Mutating an antibody Fv against a DUF1330 domain-containing protein

The target was a DUF1330 domain-containing protein from Gammaproteobacteria.

Target sequence: MPAFLIVHSKLTDADAFEHYVKAAGPSLERYQGTYLLGGSLSEVLEGSHDKDRTVIFQFPSIEDAKSWYQSEEYRSVKPLREHTGAFDFVLVNSF

Starting Fv, with heavy (HC) and light (LC) chains each numbered sequentially: VH: QVQLQQPGAELVRPGASVKLSCKASGYTSNFYEVNWFKQRPDQGLEWIGRIIAGEDLIHYNQKFKDKAILTVDRSSSTAYMQLSSLTSEDSAVYYCTRDDLLPPDDVDGEYWGQGTSVTVSS VL: DVVMTQTPLSLPVSLGDQASISCRSSQTVDPSDLFDDLHWYLQKPGQSPKLLIYKISNRASGVPDRFSGSGSGTDFTLKISRVEAEDLGVYFCSQDYDNTITFGGGTKLEIK

Here is the predicted structure of the unmutated complex.
Amino acid sequence: MPAFLIVHSKLTDADAFEHYVKAAGPSLERYQGTYLLGGSLSEVLEGSHDKDRTVIFQFPSIEDAKSWYQSEEYRSVKPLREHTGAFDFVLVNSF
Amino acid sequence: QVQLQQPGAELVRPGASVKLSCKASGYTSNFYEVNWFKQRPDQGLEWIGRIIAGEDLIHYNQKFKDKAILTVDRSSSTAYMQLSSLTSEDSAVYYCTRDDLLPPDDVDGEYWGQGTSVTVSS
Amino acid sequence: DVVMTQTPLSLPVSLGDQASISCRSSQTVDPSDLFDDLHWYLQKPGQSPKLLIYKISNRASGVPDRFSGSGSGTDFTLKISRVEAEDLGVYFCSQDYDNTITFGGGTKLEIK
Repeated sequence: MPAFLIVHSKLTDADAFEHYVKAAGPSLERYQGTYLLGGSLSEVLEGSHDKDRTVIFQFPSIEDAKSWYQSEEYRSVKPLREHTGAFDFVLVNSF
Repeated sequence: QVQLQQPGAELVRPGASVKLSCKASGYTSNFYEVNWFKQRPDQGLEWIGRIIAGEDLIHYNQKFKDKAILTVDRSSSTAYMQLSSLTSEDSAVYYCTRDDLLPPDDVDGEYWGQGTSVTVSS
Repeated sequence: DVVMTQTPLSLPVSLGDQASISCRSSQTVDPSDLFDDLHWYLQKPGQSPKLLIYKISNRASGVPDRFSGSGSGTDFTLKISRVEAEDLGVYFCSQDYDNTITFGGGTKLEIK
């Protein structure tokens, strides 16, 4: 069952965030993460939402996604994301 | 094999704009970076800027911030650079490069397009 | 702003000679920083640049072992142990620093 990592963000330092983006790719690939889509907020149609960017990655399973997030490969680059913005990392199974 | 296709030449008038293309083939990612470079005869290379497709992150060399606009069409695997308000100083060969970020490219190299020769003449 | 200075501007050699090209950066290269790297490129006549050496001393795929890179801090050297005709062209050093890329002015390697 594929799993999806949904990342909502609001950036405060795009240049520093770029460093993180370029460093994180190898960690995702090791766990068979793939880029699915990304976009910017148009409007909130219902409910509340405090981020203005969304990127979605796909993994073969929820276990692959969890293993990635807890991996040394990812944890070594995660500090590059600190102070670059606000992030919601949401992991969902497919139905 | 991976390739970056650029038009060989563009002839443009001063004050006009031109939109240069860089079409990738043999790449499998929708998450990648493209860099653009300028080279004038008897001069070195200058980096113009970079766009990361998939995150909409763009970083310009300060020298080119008011000259160049970088865009990407991921559905056609084509990167674009628009140069505006052209003068003779813009006559140069312009190169593109691409590195895939997910999956990442090989560590030992990025591929360069063959370059587009832009000539600004009256 | 990073400034890269290459010497010499022109380097005439005989085939089989050793060649040495120098690159100096105004910004110290920290090899422990993932985003602070020094590279070397070769641009043969009529061609686009091609990566030769990345991260100071690593040869790119397909680059002969007669090419070697070395250096630290602000001073870097590219050496060619035995120059061959296919080595002719313009050599550039570059530094990736703080999301920017800066090139040296180039060194033209030519046969006498």

All structures and binding effects described here were computed, and none was measured.

Mutant 1 carried HC F31Y, and its predicted engagement of the target intensified. In CDR-H1, Phe31 had rested against target Val21 and Tyr35, whereas Tyr31 met target Tyr35 and Phe57. HC Glu55 lost contact with target Phe17. The ring probably sat better beside two aromatic strand residues, since no hydrogen bond appeared for its hydroxyl. This mutant became the current lead.

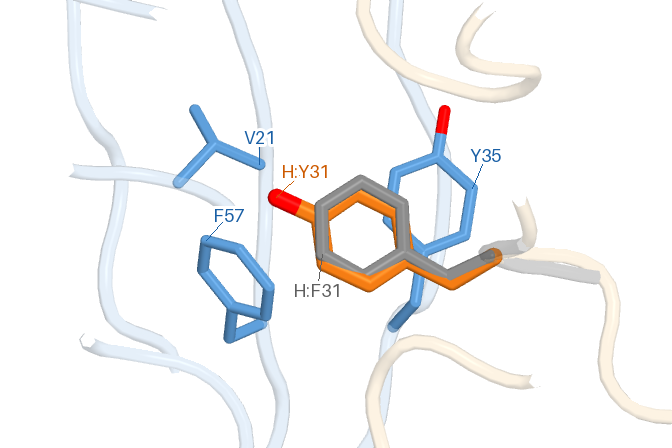
HC F31Y beside target Val21, Tyr35 and Phe57, with the old side chain gray, the new one orange and target residues blue. In every panel, a dashed line is a polar contact in that particular model; the text follows the consensus of the predictions, so the two can differ.

Mutant 2, HC P104M with LC N99S, had no appreciable predicted effect on binding. Pro104 in CDR-H3 had only grazed target Glu29, and methionine found no lasting partner. In CDR-L3, Ser99 kept the hydrogen bond to target His19 but lost asparagine's packing there and its bond to the target Asp15 backbone, apparently at little cost. Neither mutation was kept.

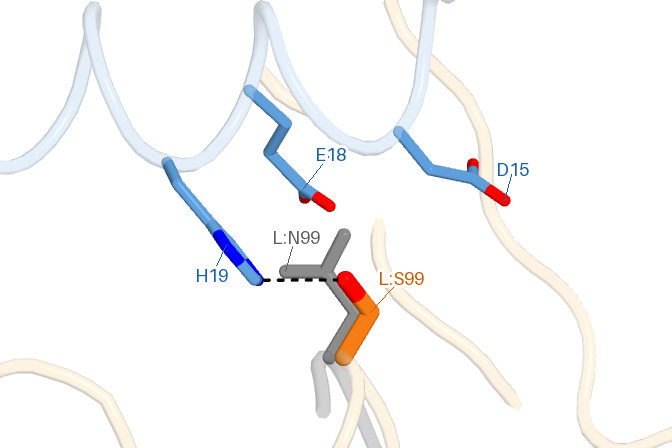
LC N99S beside target Asp15, Glu18 and His19.

Mutant 3 combined HC Y31E and L102G and was expected to weaken the complex greatly. HC Tyr31 had contacted target Tyr35 and Phe57, while Leu102 in CDR-H3 had covered target Gly25, Leu28 and Thr34. The mutant could not be placed reliably, leaving its contacts unknown. Stripping two large side chains from this partly hydrophobic patch was a plausible cause. The pair was dropped.

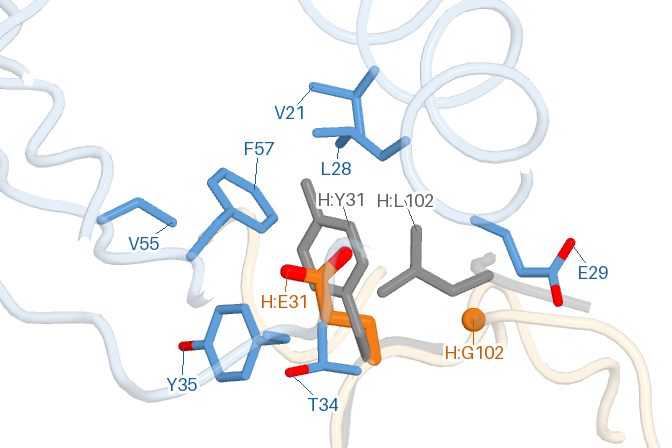
HC L102G and Y31E, overlaid on the earlier pose, near target Leu28, Thr34, Tyr35 and Phe57.

Mutant 4 assessed HC Y31N alone, and its modelled binding was far weaker than that of the current lead. Asn31 only brushed target Glu29 and Tyr35 and no longer reached Phe57. A new contact between HC Leu57 and target Val21 did not compensate. A small amide seemed unable to replace a broad ring against this aromatic surface, so tyrosine stayed.

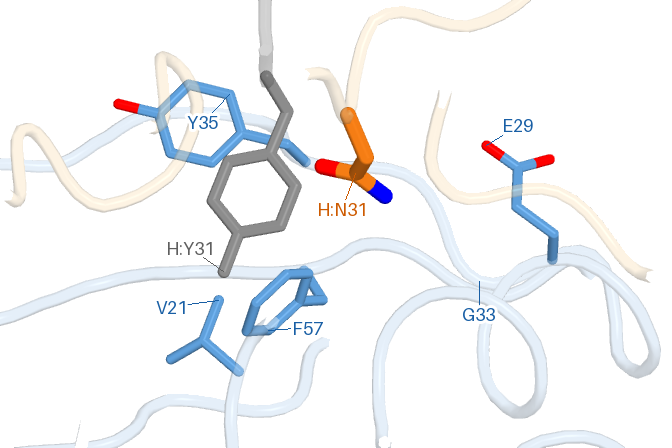
HC Y31N beside target Glu29, Tyr35 and Phe57.

What HC L102M and LC D98G did in mutant 5 was boost predicted binding. HC Met102 retained leucine's contacts with target Gly25, Leu28 and Thr34 and added Glu29, Gly33 and Phe57. In CDR-L3, Asp98 had scarcely reached target His19, whereas Gly98 formed a backbone hydrogen bond with it, perhaps through greater backbone freedom. LC Asn99 also settled against target Asp15. The two effects were not separated here, and both mutations entered the current lead.

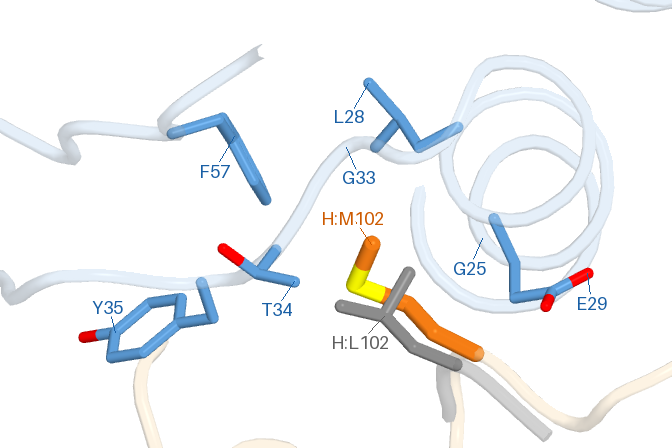
HC L102M among target Gly25, Leu28, Glu29, Gly33, Thr34 and Phe57.

With HC G54L and LC F35Y in mutant 6, computed engagement waned sharply. Gly54 in CDR-H2 had made a backbone hydrogen bond with target Tyr35, which leucine exchanged for packing against target Val21, Tyr35 and Phe57. In CDR-L1, the new tyrosine kept target His19 but traded Leu80 for Ala16. The pose shifted, and despite some new contacts, HC Asn30, Tyr31 and Met102 lost target Tyr35, Phe57 and Gly25, respectively. Leucine may have crowded a closely fitted site. Both mutations were discarded.

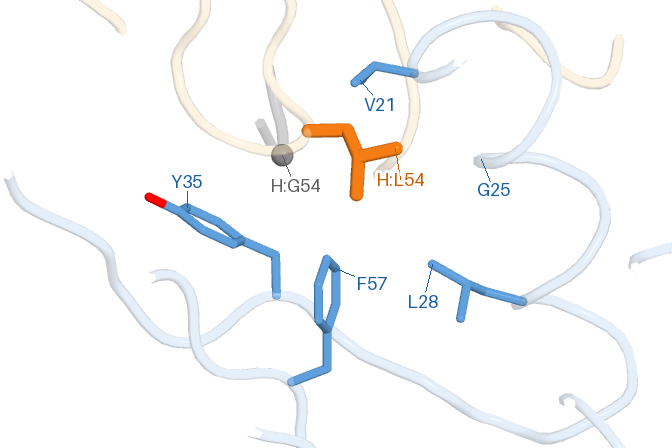
HC G54L near target Val21, Tyr35 and Phe57, with the old binder overlaid on the new pose.

Mutant 7, HC P103S, was predicted to be neutral. This CDR-H3 proline had skimmed target Pro26 and Glu29, and serine skimmed only Pro26. HC Pro104 gained packing against both, and LC Asn99 bonded to target Glu18, while HC Met102 lost target Glu29. Position 103 appeared to contribute little directly. The current lead stood.

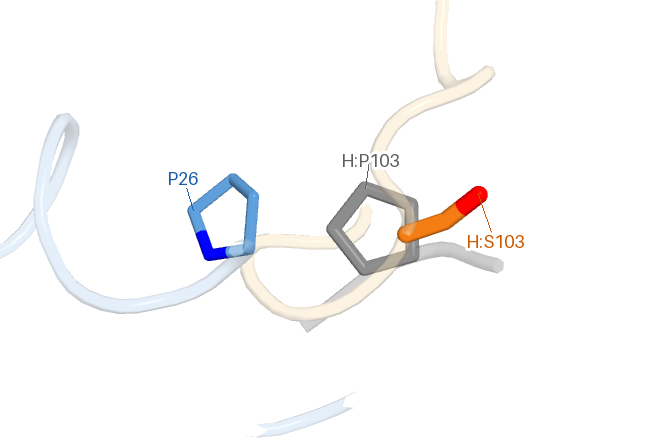
HC P103S beside target Pro26.

Mutant 8 carried HC R50T, I52R and L101W with LC N99H, and a much weaker complex was expected. In CDR-H2, Arg50 had formed a salt bridge with target Glu18, and Ile52 had lain against target Glu18 and Lys22. HC Leu101 had also contacted that lysine, while LC Asn99 had bonded to target Asp15 and His19. No dependable pose emerged. Removing the bridging arginine and placing another near the lysine were possible causes. Nothing was kept.

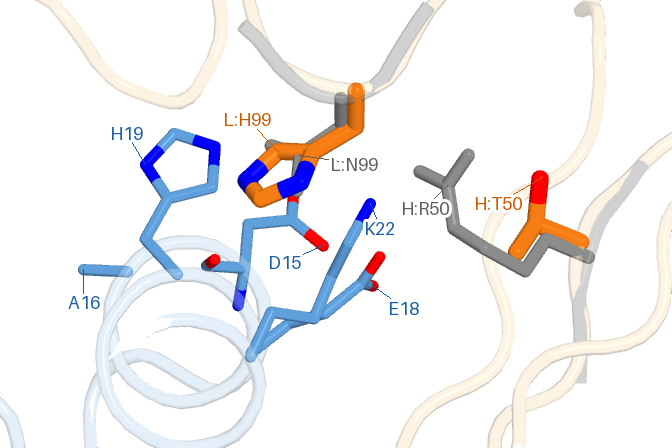
LC N99H and HC R50T, overlaid on the earlier pose, near target Asp15, Glu18, His19 and Lys22.

For mutant 9, with HC N30S, R50V, L57M and L101I, predicted binding was far weaker than that of the current lead. HC Val50 could not form the salt bridge to target Glu18, and HC Ser30 hardly reached target Tyr35. HC Met57 preserved contact with target Phe17 and Glu18, while HC residue 101 moved from target Lys22 to Val21. LC Gly98 lost its bond to target His19, and LC Asn99 its packing against target Asp15. The missing salt bridge was a likely but unisolated contributor, and the set was rejected.

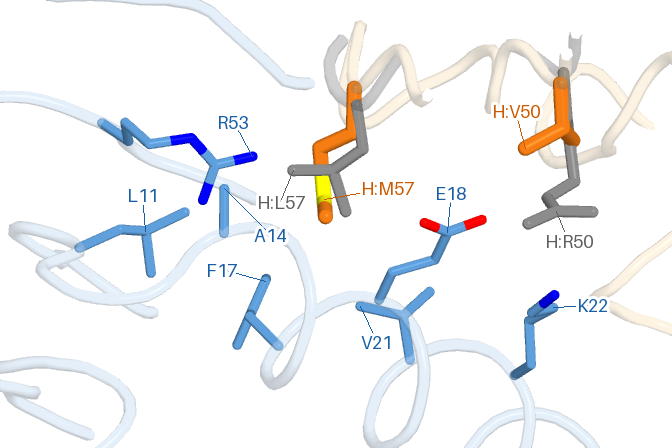
HC L57M and R50V near target Phe17, Glu18, Val21 and Lys22.

What HC Y31P, I52V and P104I did together with LC F35Y in mutant 10 was greatly reduce modelled binding. HC Pro31 kept target Tyr35 but lost Phe57, and HC Val52 kept target Glu18 but lost Lys22. The other two positions retained their contacts. HC Asn30, Leu101 and Met102 each shed some packing, and HC Glu33 approached the like-charged target Glu18. Losing the ring at HC 31 probably mattered, as in mutant 4. None was retained.

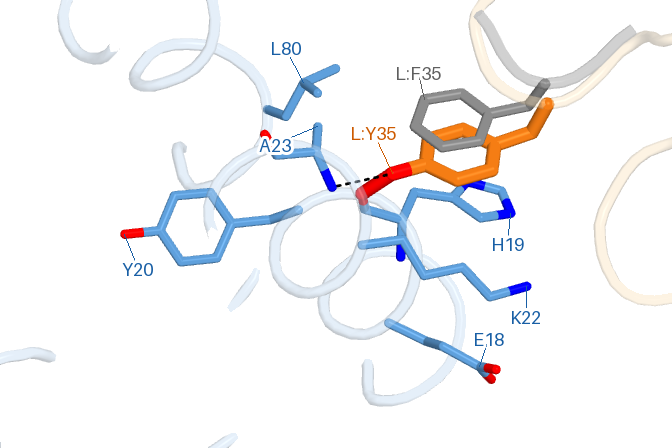
LC F35Y beside target His19, Ala23 and Leu80.

Mutant 11 introduced HC I52L, P103S, P104N and V107L, and predicted engagement intensified. Where HC Pro104 had only grazed target Glu29, asparagine made hydrogen bonds with Glu29 and the target Pro26 backbone and rested against that proline. HC Leu52 kept target Glu18 and exchanged Lys22 for Val21. HC Ser103 remained peripheral, and HC residue 107 still had no stable contact.

Elsewhere, HC Met102 traded target Glu29 for Tyr35, HC Leu101 loosened from target Lys22, and LC Asn99 bonded to target Glu18. An amide meeting exposed polar groups on the helix was an attractive explanation, although P104N was not tested alone. All four mutations joined the current lead.

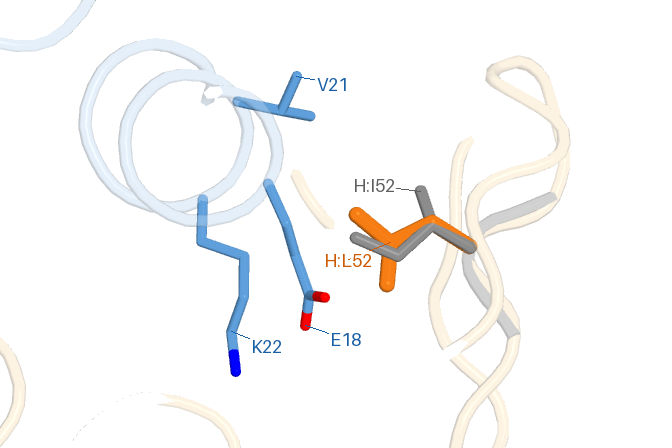
HC I52L beside target Glu18, Val21 and Lys22.

Mutant 12, HC E33Y with L52N, was computed to be strongly unfavorable for binding. Glu33 in CDR-H1 had formed a salt bridge with target Lys22, whereas tyrosine merely lay against target Glu18 and Lys22. HC Asn52 gave up leucine's packing and only brushed target Val21. HC Tyr31 and Glu55 gained packing, but LC Asn99 lost its bond to target Glu18. The lost charge pair, the lost hydrophobic cover or both could have been responsible. The pair was dropped.

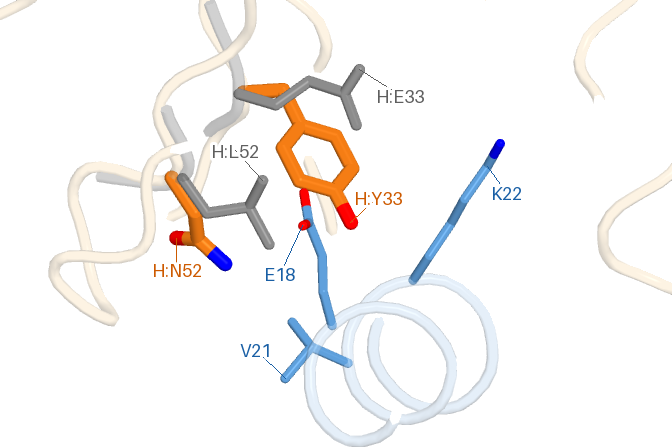
HC L52N and E33Y beside target Glu18, Val21 and Lys22.

Mutant 13, combining HC L101Y, M102I and N104S with LC G98H, was expected to weaken the complex severely. HC Ile102 contacted only target Glu29 in place of methionine's broad patch, and HC Ser104 lost all of asparagine's hydrogen bonds. LC His98 replaced the backbone bond to target His19 with packing. HC Tyr101 gained firmer contact with target Lys22, but HC Asn30 left target Tyr35. The accumulated losses probably explained the result, and the current lead stood.

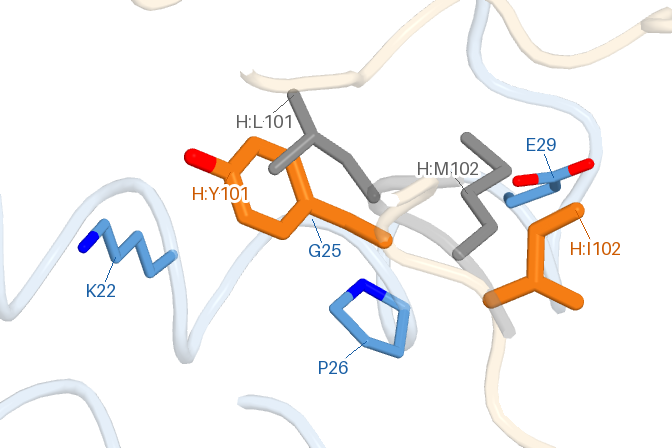
HC M102I and L101Y near target Lys22, Gly25, Pro26 and Glu29, with the old binder overlaid on the new pose.

Mutant 14 assessed HC Y31A with L101S, and its predicted binding fell far below that of the current lead. Its placement was too uncertain to assign contacts. HC Leu101 had only skimmed the target helix around Val21 to Pro26, whereas HC Tyr31 had sat against target Tyr35 and Phe57. Given mutant 4, removal of the ring seemed the likelier cause. Neither mutation was kept.

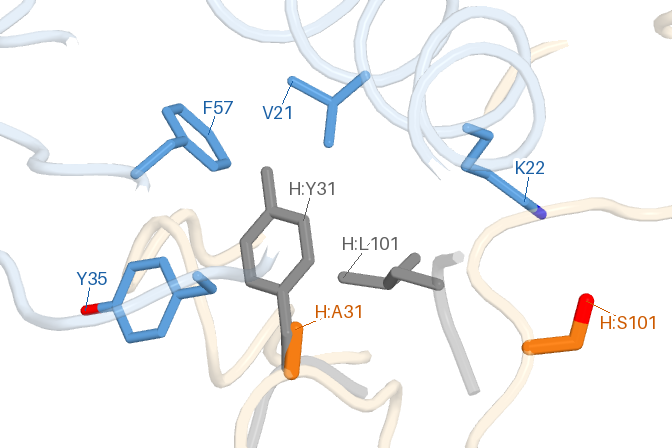
HC Y31A and L101S near target Val21, Lys22, Tyr35 and Phe57.

In mutant 15, HC N30K and LC L34D basically left modelled binding as it was. Lys30 in CDR-H1 still leaned on target Tyr35, without asparagine's hydrogen bond to its backbone. Leu34 in CDR-L1 had lightly touched target Ala23 and Leu80, and aspartate made no persistent contact. The lost interactions appeared dispensable, and the current lead was unchanged.

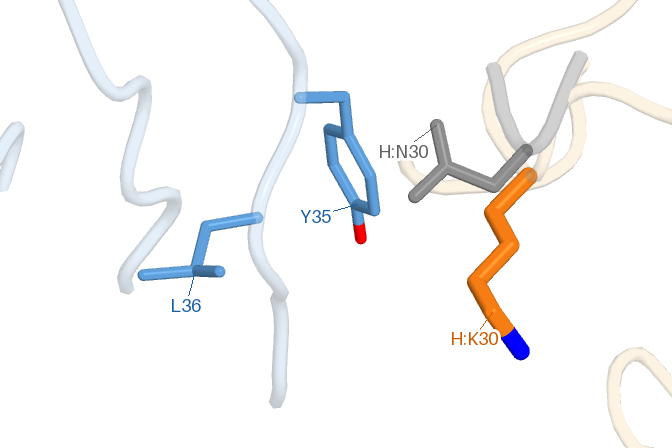
HC N30K beside target Tyr35 and Leu36.

With the reversion HC M102L in mutant 16, predicted engagement persisted essentially unchanged. Leucine held target Gly25, Leu28 and Thr34 while giving up Gly33, Tyr35 and Phe57. Methionine's extra reach therefore seemed to add little. This hinted that LC D98G had mattered in mutant 5, although the background had since changed. Methionine stayed.

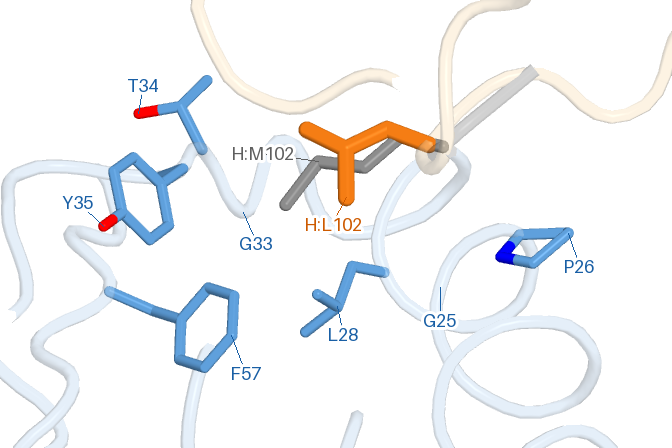
HC M102L among target Gly25, Leu28, Thr34, Tyr35 and Phe57.

Mutant 17, HC M102V, had no clear computed effect on binding. Valine contacted only target Leu28 and Glu29, and that much smaller footprint did not explain the unchanged outcome. Hydrophobic contact with target Leu28, shared by methionine, leucine and valine, may have sufficed. The mutation was not adopted.

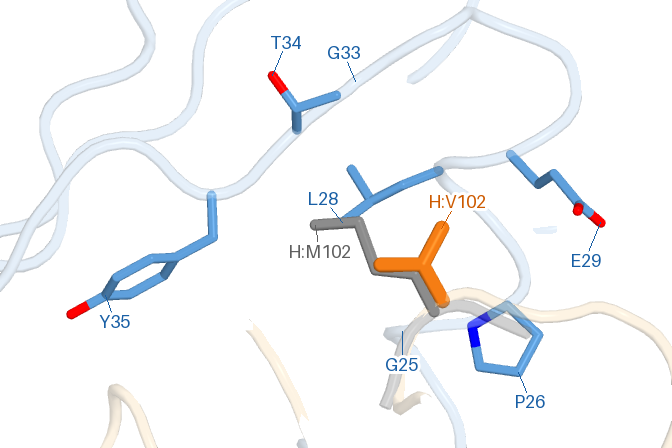
HC M102V among target Gly25, Leu28, Glu29, Thr34 and Tyr35.

The best design overall was mutant 11, carrying HC F31Y, I52L, L102M, P103S, P104N and V107L with LC D98G. It was predicted to bind far better than the starting Fv, with a confidently modelled interface.

Final sequence: VH: QVQLQQPGAELVRPGASVKLSCKASGYTSNYYEVNWFKQRPDQGLEWIGRILAGEDLIHYNQKFKDKAILTVDRSSSTAYMQLSSLTSEDSAVYYCTRDDLMSNDDLDGEYWGQGTSVTVSS VL: DVVMTQTPLSLPVSLGDQASISCRSSQTVDPSDLFDDLHWYLQKPGQSPKLLIYKISNRASGVPDRFSGSGSGTDFTLKISRVEAEDLGVYFCSQDYGNTITFGGGTKLEIK

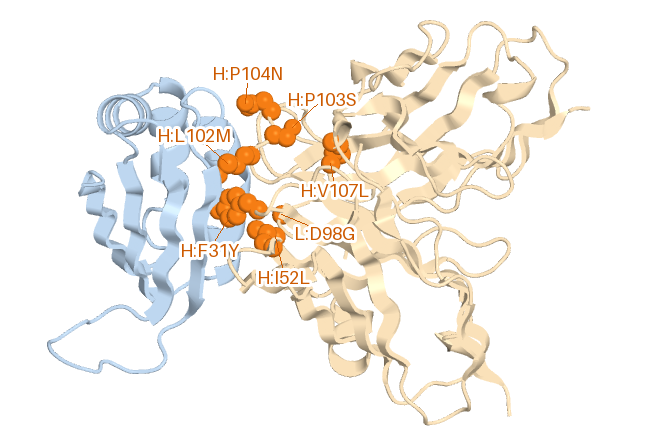
The final complex, with the target pale blue, the binder pale orange and side chains that differ from the start as orange spheres.

The predictions most clearly favored an aromatic ring at HC 31, preferably tyrosine, against target Tyr35 and Phe57. Along the target helix, they favored designs with complementary charges, HC Glu33 facing target Lys22 and HC Arg50 facing target Glu18, beside an aliphatic residue at HC 52. The salt bridge from HC Glu55 to target Arg53 was also present but untested. On evidence from combined mutations, they favored asparagine at HC 104 for hydrogen bonds to target Pro26 and Glu29, and glycines at HC 54 and LC 98 for backbone bonds with target Tyr35 and His19. HC 102 accepted methionine, leucine or valine against target Leu28, while HC 30, HC 103 and LC 34 tolerated some change.

The predictions argued against small or nonaromatic residues at HC 31 and, less directly, against bulk at HC 54, polar residues at HC 52 and removal of either salt bridge to the helix.